# Side-chain preferences of a minibinder against a MaoC-like protein

A tyrosine at the end of a β-strand was the most distinctive residue of the site, offering a partner its backbone, its aromatic ring and its hydroxyl group. It belonged to the target, a MaoC-like domain-containing protein from Chloroflexota, against which variants of a 65-residue minibinder were compared. All structures and binding changes were computed by a model, not measured.

Target sequence: MKSQNFFEDIKEGFIIGPFEKNIDRKQLVMYAGASQDFNEFHYDDEVAKKAGHKGIIIHGALKSAWLAQLLVDFVGHKGRIIKLNVSYRGVDFPFDDLKYYGKVIKKSIEDSKGVVDIELNLENSKGQITTPSTAQIELPIKEKNEEINV

Starting binder: SKEGEFMRVVGHQIDANLYVEKLMEENPNIESYSITVTQGKETKIDEDGEIVPVYIVEIVLKFKQ

The predicted pose of the binder on its target:
């Protein structure tokens, strides 16, 4: 059973992750089908090179899906994502070692709800942050919310 | 304004990225972009008949100097 994070148990500065991704061409082809994003620079190296990249690039939406999944897993059954902002400042490539994580920046209680501000970053193997992001989530307040099964 | 386009965060299919990719093909002076998805206060009925929040999608473009 997945454990629920509660507002009181999370400290400012807490790190969610890090998580790693190293994807291949097949995974990009599968994502193109699933997302219906068939822009050729996601699967044809020559088209990507003509567009100015060293090779095919990872879909921006796939990167945001990884960041969203990080948040979904963190907030659990009783929490929710209020807002997610994703900034696509650089492209990323298959076969590169990518790392992403969240950091709790601020906690507040708003209308008796535990609100948490999170900074997220996705970096490439060179340590460049290509996809800086921010989020606001809600976590249950332990003393006001008895744990409820499903 | 692109505010008010709806997308689902669950399932991670965001048509906003596709829209911006098309804009960037037509406007080579666009350097980068960001997308914000916010859970709104209004609700709607989804494909499964469940009441879900309406999401607000905001696109911000950064242009080359």
């Amino acid at each position: 059973m997945k454990s629920q994070n509660f507002f009181e148990d999370i400290k400012e500065g807490f790190i969610i992750g890090p998580f790693e991704k190293n994807i291949d061409r097949k995974q990009l082809v599968m994502y193109a089908g699933a997302s219906q994003d068939f822009n050729e620079f996601h699967y044809d190296d020559e088209v990507a090179k003509k567009a100015g990249h060293k090779g095919i690039i990872i879909h921006g939406a796939l990167k945001s899906a990884w960041l969203a999944q990080l948040l979904v897993d963190f907030v659990g059954h009783k929490g929710r994502i209020i807002k997610l902002n994703v900034s696509y400042r650089g492209v990323d490539f298959p076969f590169d070692d990518l790392k992403y994580y969240g950091k709790v920046i601020k906690k507040s209680i708003e209308d008796s709800k535990g609100v948490v501000d999170i900074e997220l970053n996705l970096e490439n193997s060179k340590g460049q942050i290509t996809t800086p992001s921010t989020a606001q989530i809600e976590l249950p307040i332990k003393e006001k919310n008895e744990e409820i099964n499903v | 304004s692109k505010e008010g386009e709806f997308m689902r965060v669950v399932g991670h299919q965001i048509d906003a990225n596709l829209y911006v990719e098309k804009l960037m093909e037509e406007n080579p002076n666009i350097e980068s972009y960001s997308i914000t998805v916010t859970q709104g206060k209004e609700t709607k009925i989804d494909e499964d008949g469940e009441i879900v929040p309406v999401y607000i999608v905001e696109i911000v473009l950064k242009f080359k100097q």

The binder's first strand paired with the target strand running from I82 to that tyrosine, Y88, while its first helix lay against target D37, N39, H42 and A61. Each round mutated the incumbent, the best design so far. Below, residues belong to the binder unless marked as the target's.

## Round 1: V37Y

V37, in the first strand, made a backbone hydrogen bond with target L84. With tyrosine there, computed binding went up, and the variant became the incumbent. The ring rested against target L84, Q39 gained contact with target I82, and Y55 bonded to the backbone of target I81. Closer packing along the paired strands probably helped.

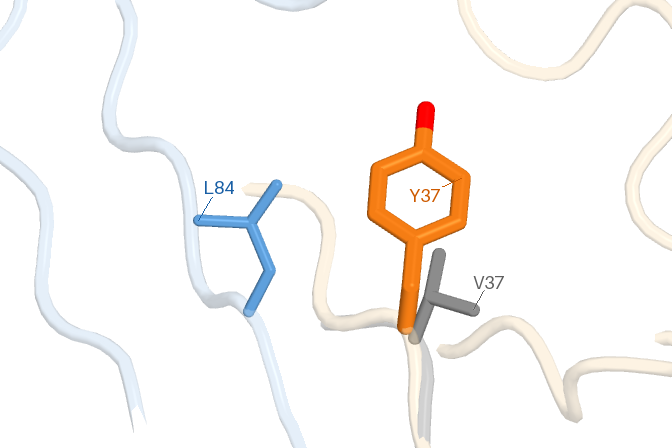
V37Y beside target L84, with the old side chain gray, the new one orange and target residues blue. Throughout, dashed lines are the polar contacts of just the one model drawn; some don't hold up in repeat predictions, and the text doesn't count them.

## Round 2: S32F and I35F

In the same strand, S32 touched target R89, while I35 paired with the backbone of target V86 and leaned on target Y88. Making both phenylalanine sent computed binding sharply down, and the pair was discarded. No reliable bound arrangement emerged. The rings may have crowded the strand pairing, although neither was tested alone.

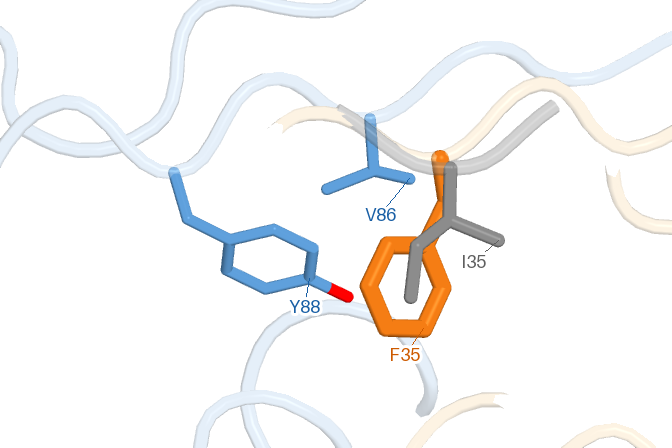
I35F, overlaid on the incumbent's pose, with target V86 and Y88.

## Round 3: D15E

D15, in the first helix, only grazed target S35. Lengthening it to glutamate left computed binding about level, so the incumbent stayed. E15 found no lasting partner, which suggested a peripheral position where either acid served.

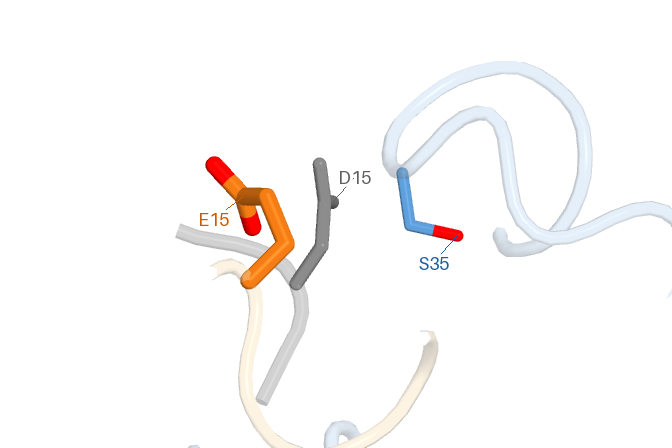
D15E near target S35.

## Round 4: I35V

This mutation trimmed a carbon from I35, the neighbor of target V86 and Y88. Computed binding hardly moved, and isoleucine was retained. Valine preserved the backbone pairing and ring contact, plausibly because it shares isoleucine's strand-favoring β-branched shape.

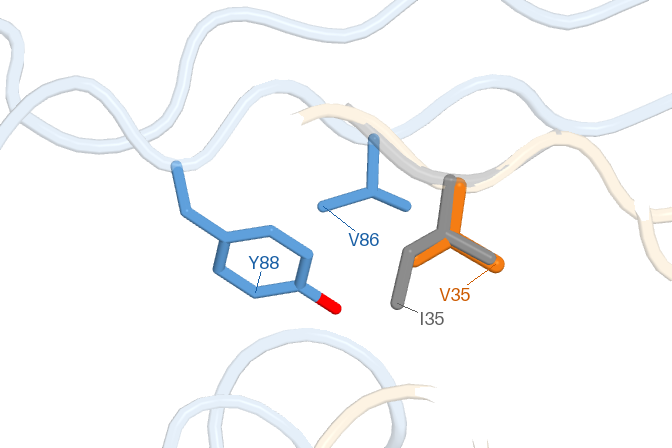
I35V with target V86 and Y88.

## Round 5: Q39M

Further along the strand, Q39 hydrogen-bonded to target R80 and met target I82 through backbone pairing and packing. Computed binding went up with methionine, which was carried forward. M39 kept the contacts with target I82 and lay against target R80. Packing along the arginine may have been worth more than a polar bond competing with water.

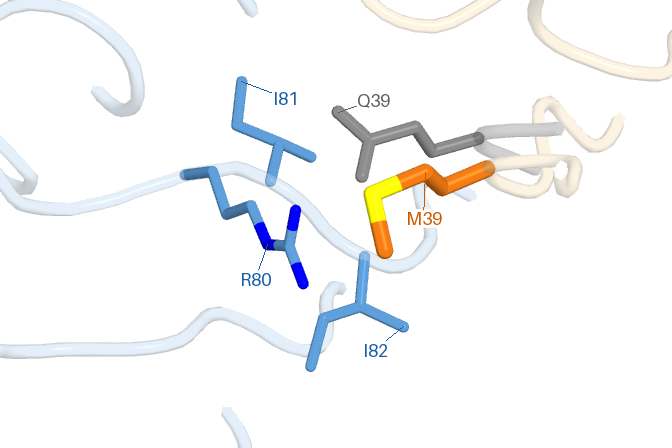
Q39M with target R80, I81 and I82.

## Round 6: Y33M and Y55F

Y33, in the first strand, paired with and rested against target Y88, while Y55, in the fourth, bonded to the backbone of target I81. When they became methionine and phenylalanine, computed binding went far down, and the incumbent stood. The binder could not be placed with confidence. Loss of the ring at 33 or the hydroxyl at 55 could have been responsible.

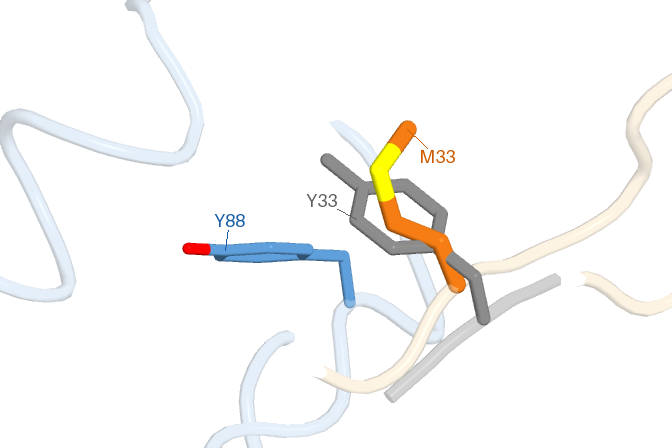
Y33M beside target Y88.

## Round 7: E3L and Y37V

E3, in the first helix, had no stable partner and became leucine. Y37, by now showing only its backbone bond to target L84, reverted to valine. Computed binding went up, and both mutations were kept.

L3 had no steady partner either, and V37 retained the pairing. Y55 lost its bond to target I81, but K2 reached target H77 and the backbone of target G79, and F6 met target A68. Better seating of the helix may have outweighed whatever the tyrosine had contributed.

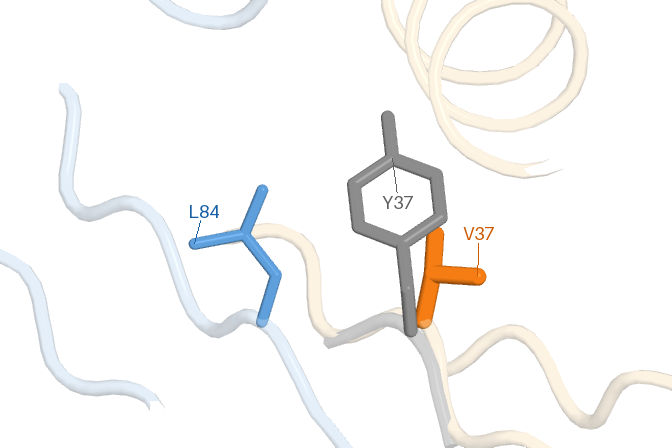
Y37V beside target L84.

## Round 8: E5Q and M39A

E5, in the first helix, brushed target R80, while M39 lay against target R80 and I82. With glutamine and alanine in their places, computed binding went up, giving a new incumbent.

Q5 packed against target R80 and I81 and bonded to the latter's backbone, while A39 held only target I82. K2 exchanged its bond to target G79 for a salt bridge with target D73. The smaller residue at 39 perhaps made room for glutamine, whose amide can donate hydrogen bonds as a carboxylate cannot.

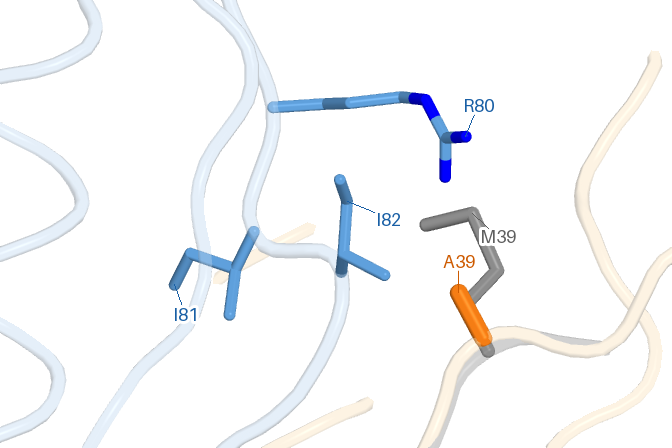
M39A with target R80, I81 and I82.

## Round 9: F6Y and E21D

Both mutations lay in the first helix, where F6 nestled among target A65, A68, Q69 and V72. E21 bonded to target N39 and H42 and touched target F41, close to the like charge of target D37. Computed binding went down steeply, and neither was kept.

Y6 had no persistent contact, and D21 lost the bond to target N39 while remaining near target D37. A hydroxyl probably fitted the largely nonpolar patch poorly, and the shorter acid may have lacked reach.

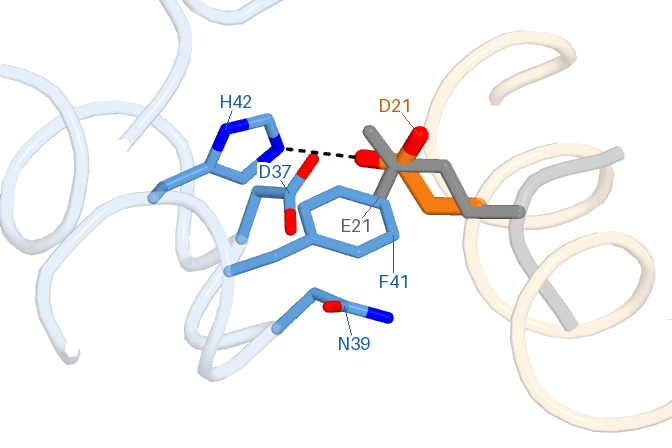
E21D among target D37, N39, F41 and H42.

## Round 10: I35L and T38W

On the first strand, I35 adjoined target V86 and Y88, and T38 touched target K83. Leucine and tryptophan drove computed binding far down and were set aside. Both kept those contacts, but Q13 lost a hydrogen bond to target Y88, and E21 its packing against target N39 and F41. Giving up β-branching or adding bulk may have disturbed the neighboring helix.

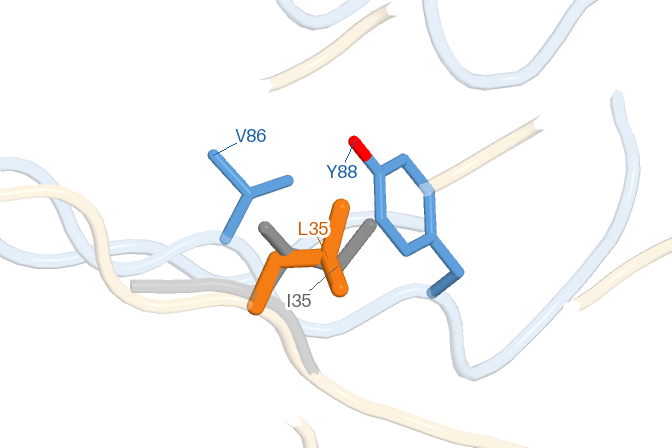
I35L with target V86 and Y88.

## Round 11: I14R and Y33F

I14, in the first helix, touched target S35 and A61, and Y33 paired with target Y88. On their replacement by arginine and phenylalanine, computed binding went up, and this variant took over as incumbent.

Both kept their partners, suggesting that the hydroxyl at 33 was dispensable and that arginine's aliphatic stem could stand in for isoleucine. Q5 bonded to the backbone of target G79, V9 met target L84, and Q13 switched its bond from target Y88 to the backbone of target L84. Q5's packing on target I81 and E21's bond to target N39 lapsed. The gain could not be assigned to either mutation.

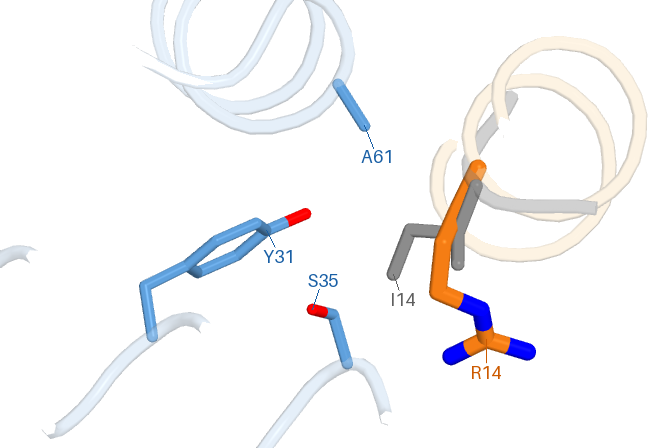
I14R with target Y31, S35 and A61.

## Round 12: E25L and S32L

E25, in the first helix, hydrogen-bonded to target N39, and S32 skimmed target Y88 and R89. Leucine at both took computed binding a long way down, leaving the incumbent in place. L25 packed against target N39 and L32 against target Y88, but the binder shifted, and K2 lost target V72 and D73. The new nonpolar contacts seemingly came at the expense of the helix's opposite end.

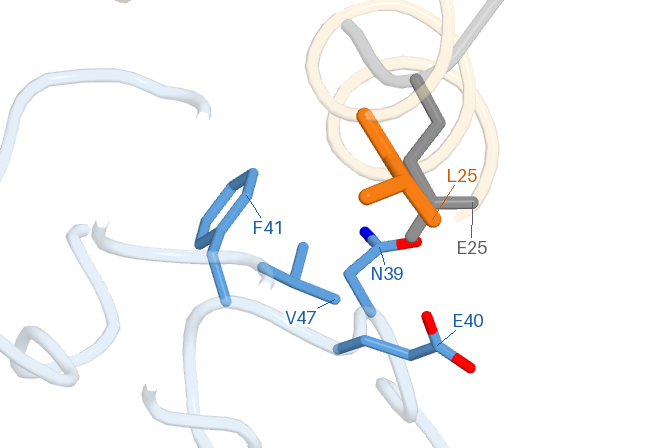
E25L, with the earlier binder overlaid on the new pose, near target N39, E40, F41 and V47.

## Round 13: Q13M and V37I

Q13, in the first helix, touched target S64 and, like V37, bonded to the backbone of target L84. Computed binding was essentially unchanged by methionine and isoleucine, which were not adopted. I37 kept the pairing, while M13 spread across target S64, L84 and V86. Added packing may have balanced the lost hydrogen bond.

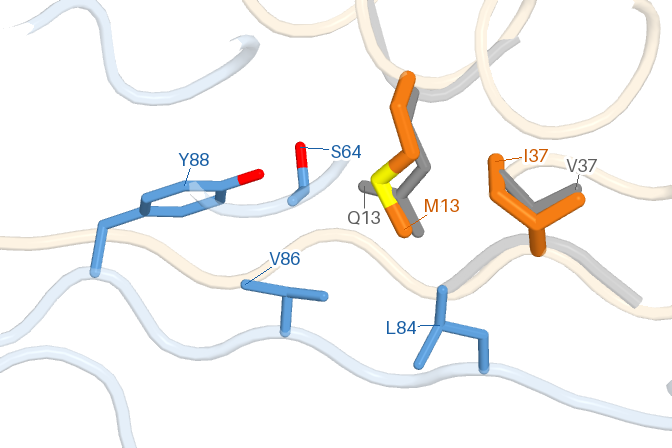
Q13M and V37I with target S64, L84, V86 and Y88.

## Round 14: T36M

T36, midway along the first strand, lay against target K83 and N85 and hydrogen-bonded to the latter. Methionine alone sent computed binding sharply down and was rejected. The model found no dependable placement for the binder. Threonine probably mattered through its short reach to target N85, its strand-favoring shape, or both.

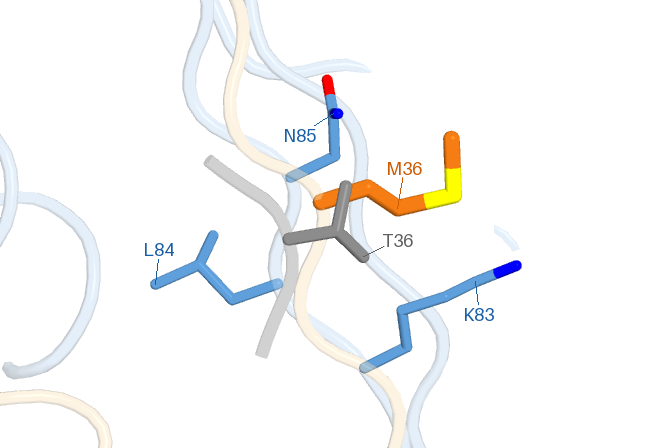
T36M, overlaid on the incumbent's pose, with target K83, L84 and N85.

## Round 15: T36V and V37M

Valine replaced T36, the partner of target K83 and N85, and methionine replaced V37, opposite target L84. Computed binding went down heavily, and the incumbent remained. Local packing and backbone pairing survived, but the bond to target N85 vanished, as did K2's salt bridge. Because valine resembles threonine in shape, the missing hydroxyl was a plausible cause, although M37 could have contributed.

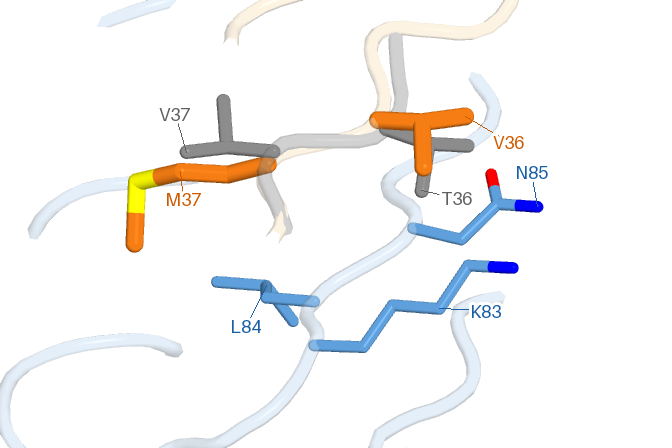
T36V and V37M with target K83, L84 and N85.

## Round 16: E25I and F33Y

E25 bonded to target N39, and F33 paired with and leaned on target Y88. With isoleucine and tyrosine, computed binding held about steady, so neither was carried forward. I25 only brushed target N39 and F41, Y33 kept the ring contact, and I35 regained contact with target Y88. The hydrogen bond from position 25 therefore appeared inessential.

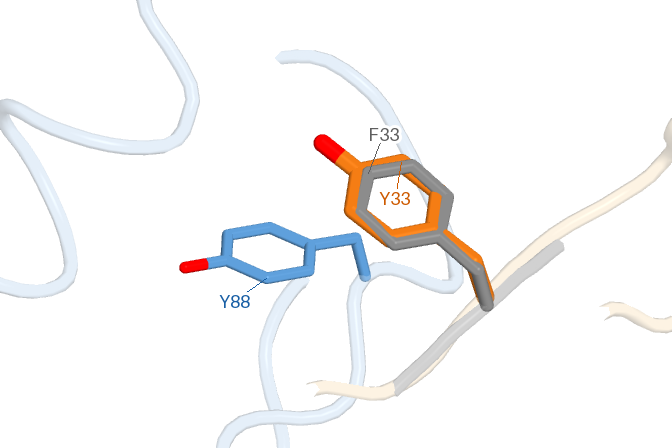
F33Y beside target Y88.

## Round 17: Q13M

Q13, which engaged target S64 and the backbone of target L84, now became methionine on its own. There was no appreciable change in computed binding, and glutamine stayed. M13 again covered target S64, L84 and V86, while V9 lost target L84, supporting a roughly even exchange of polar bonding for packing.

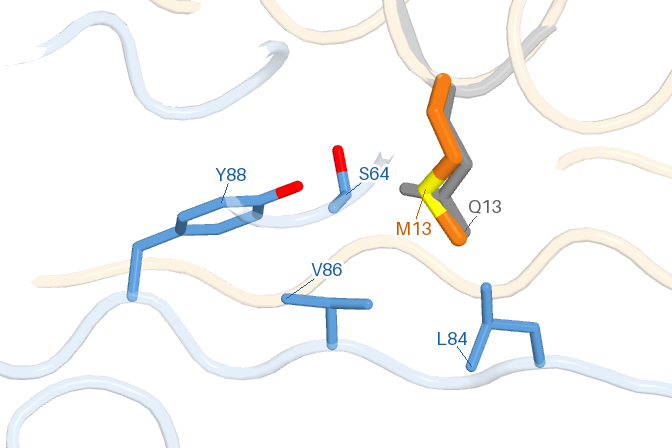
Q13M with target S64, L84, V86 and Y88.

## Round 18: N17T and T36Y

N17, in the first helix, fitted against target G60, A61 and Y88 and hydrogen-bonded to that tyrosine, while T36 bonded to target N85. Computed binding went far down with threonine at 17 and tyrosine at 36, and both were dropped. No trustworthy pose remained to inspect. Both bonds may have been lost, since T17 has less reach and Y36 holds its hydroxyl much farther from the backbone.

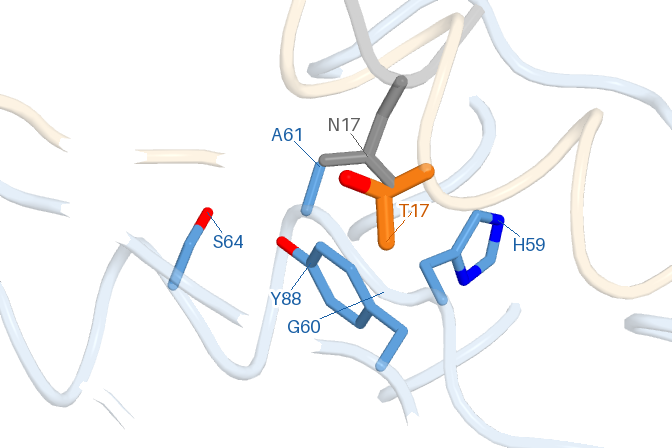
N17T, overlaid on the incumbent's pose, with target H59, G60, A61, S64 and Y88.

## Round 19: L18A and F33Y

L18, in the first helix, rested on target D37, and F33 on target Y88. Alanine and tyrosine brought computed binding steeply down and were not retained. Both kept their partners, but Q5 lost its bond to target G79, V9 its packing on target L84, and Q13 its bond to that same leucine. Since F33Y had been tolerated in round 16, lost bulk at 18 was the likelier, though unisolated, cause.

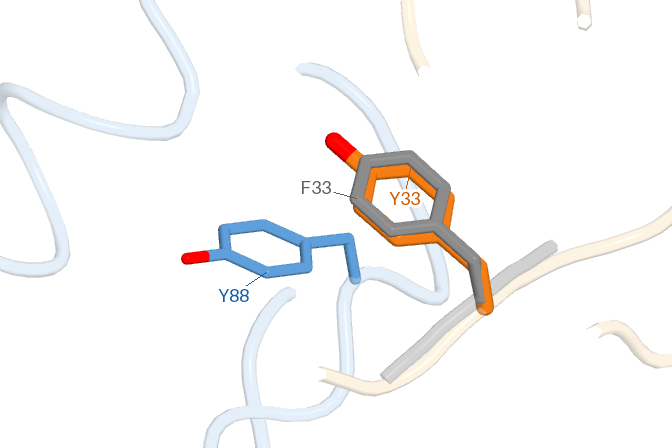
F33Y next to target Y88.

## The resulting design and the target's preferences

The best design was that of round 11. It differed from the start by E3L, E5Q, I14R, Y33F and Q39A, with far higher computed binding and a confidently predicted interface.

Final binder: SKLGQFMRVVGHQRDANLYVEKLMEENPNIESFSITVTAGKETKIDEDGEIVPVYIVEIVLKFKQ

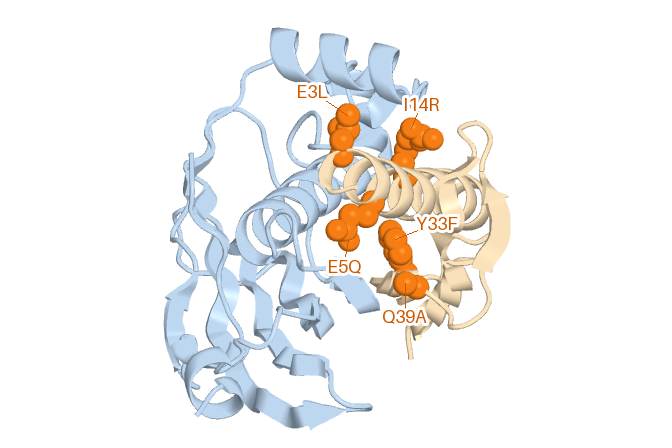
The whole final complex, with the target pale blue, the binder pale orange and side chains differing from the start as orange spheres.

The predictions favored a strand whose positions 33, 35, 37 and 39 paired with the backbone of target Y88, V86, L84 and I82. The clearest side-chain preference was threonine at 36, facing target N85. Phenylalanine or tyrosine suited 33, and isoleucine or valine suited 35. Position 37 accepted valine, isoleucine or tyrosine, and alanine sufficed at 39 alongside Q5.

On the helix, where the evidence came mostly from paired mutations and modelled contacts, the favored design placed lysine at 2 near target D73, an amide at 5 beside the target backbone, and phenylalanine at 6 against target A68 and V72. It also had a long side chain at 14, asparagine at 17 toward target Y88, leucine at 18, and glutamate at 21 toward target H42. Position 13 tolerated glutamine or methionine.

The predictions argued against replacing T36 and, less certainly, against shortening residues 17, 18 or 21, adding a hydroxyl at 6, removing the ring at 33, losing β-branching at 35, or placing bulky side chains at 32 or 38.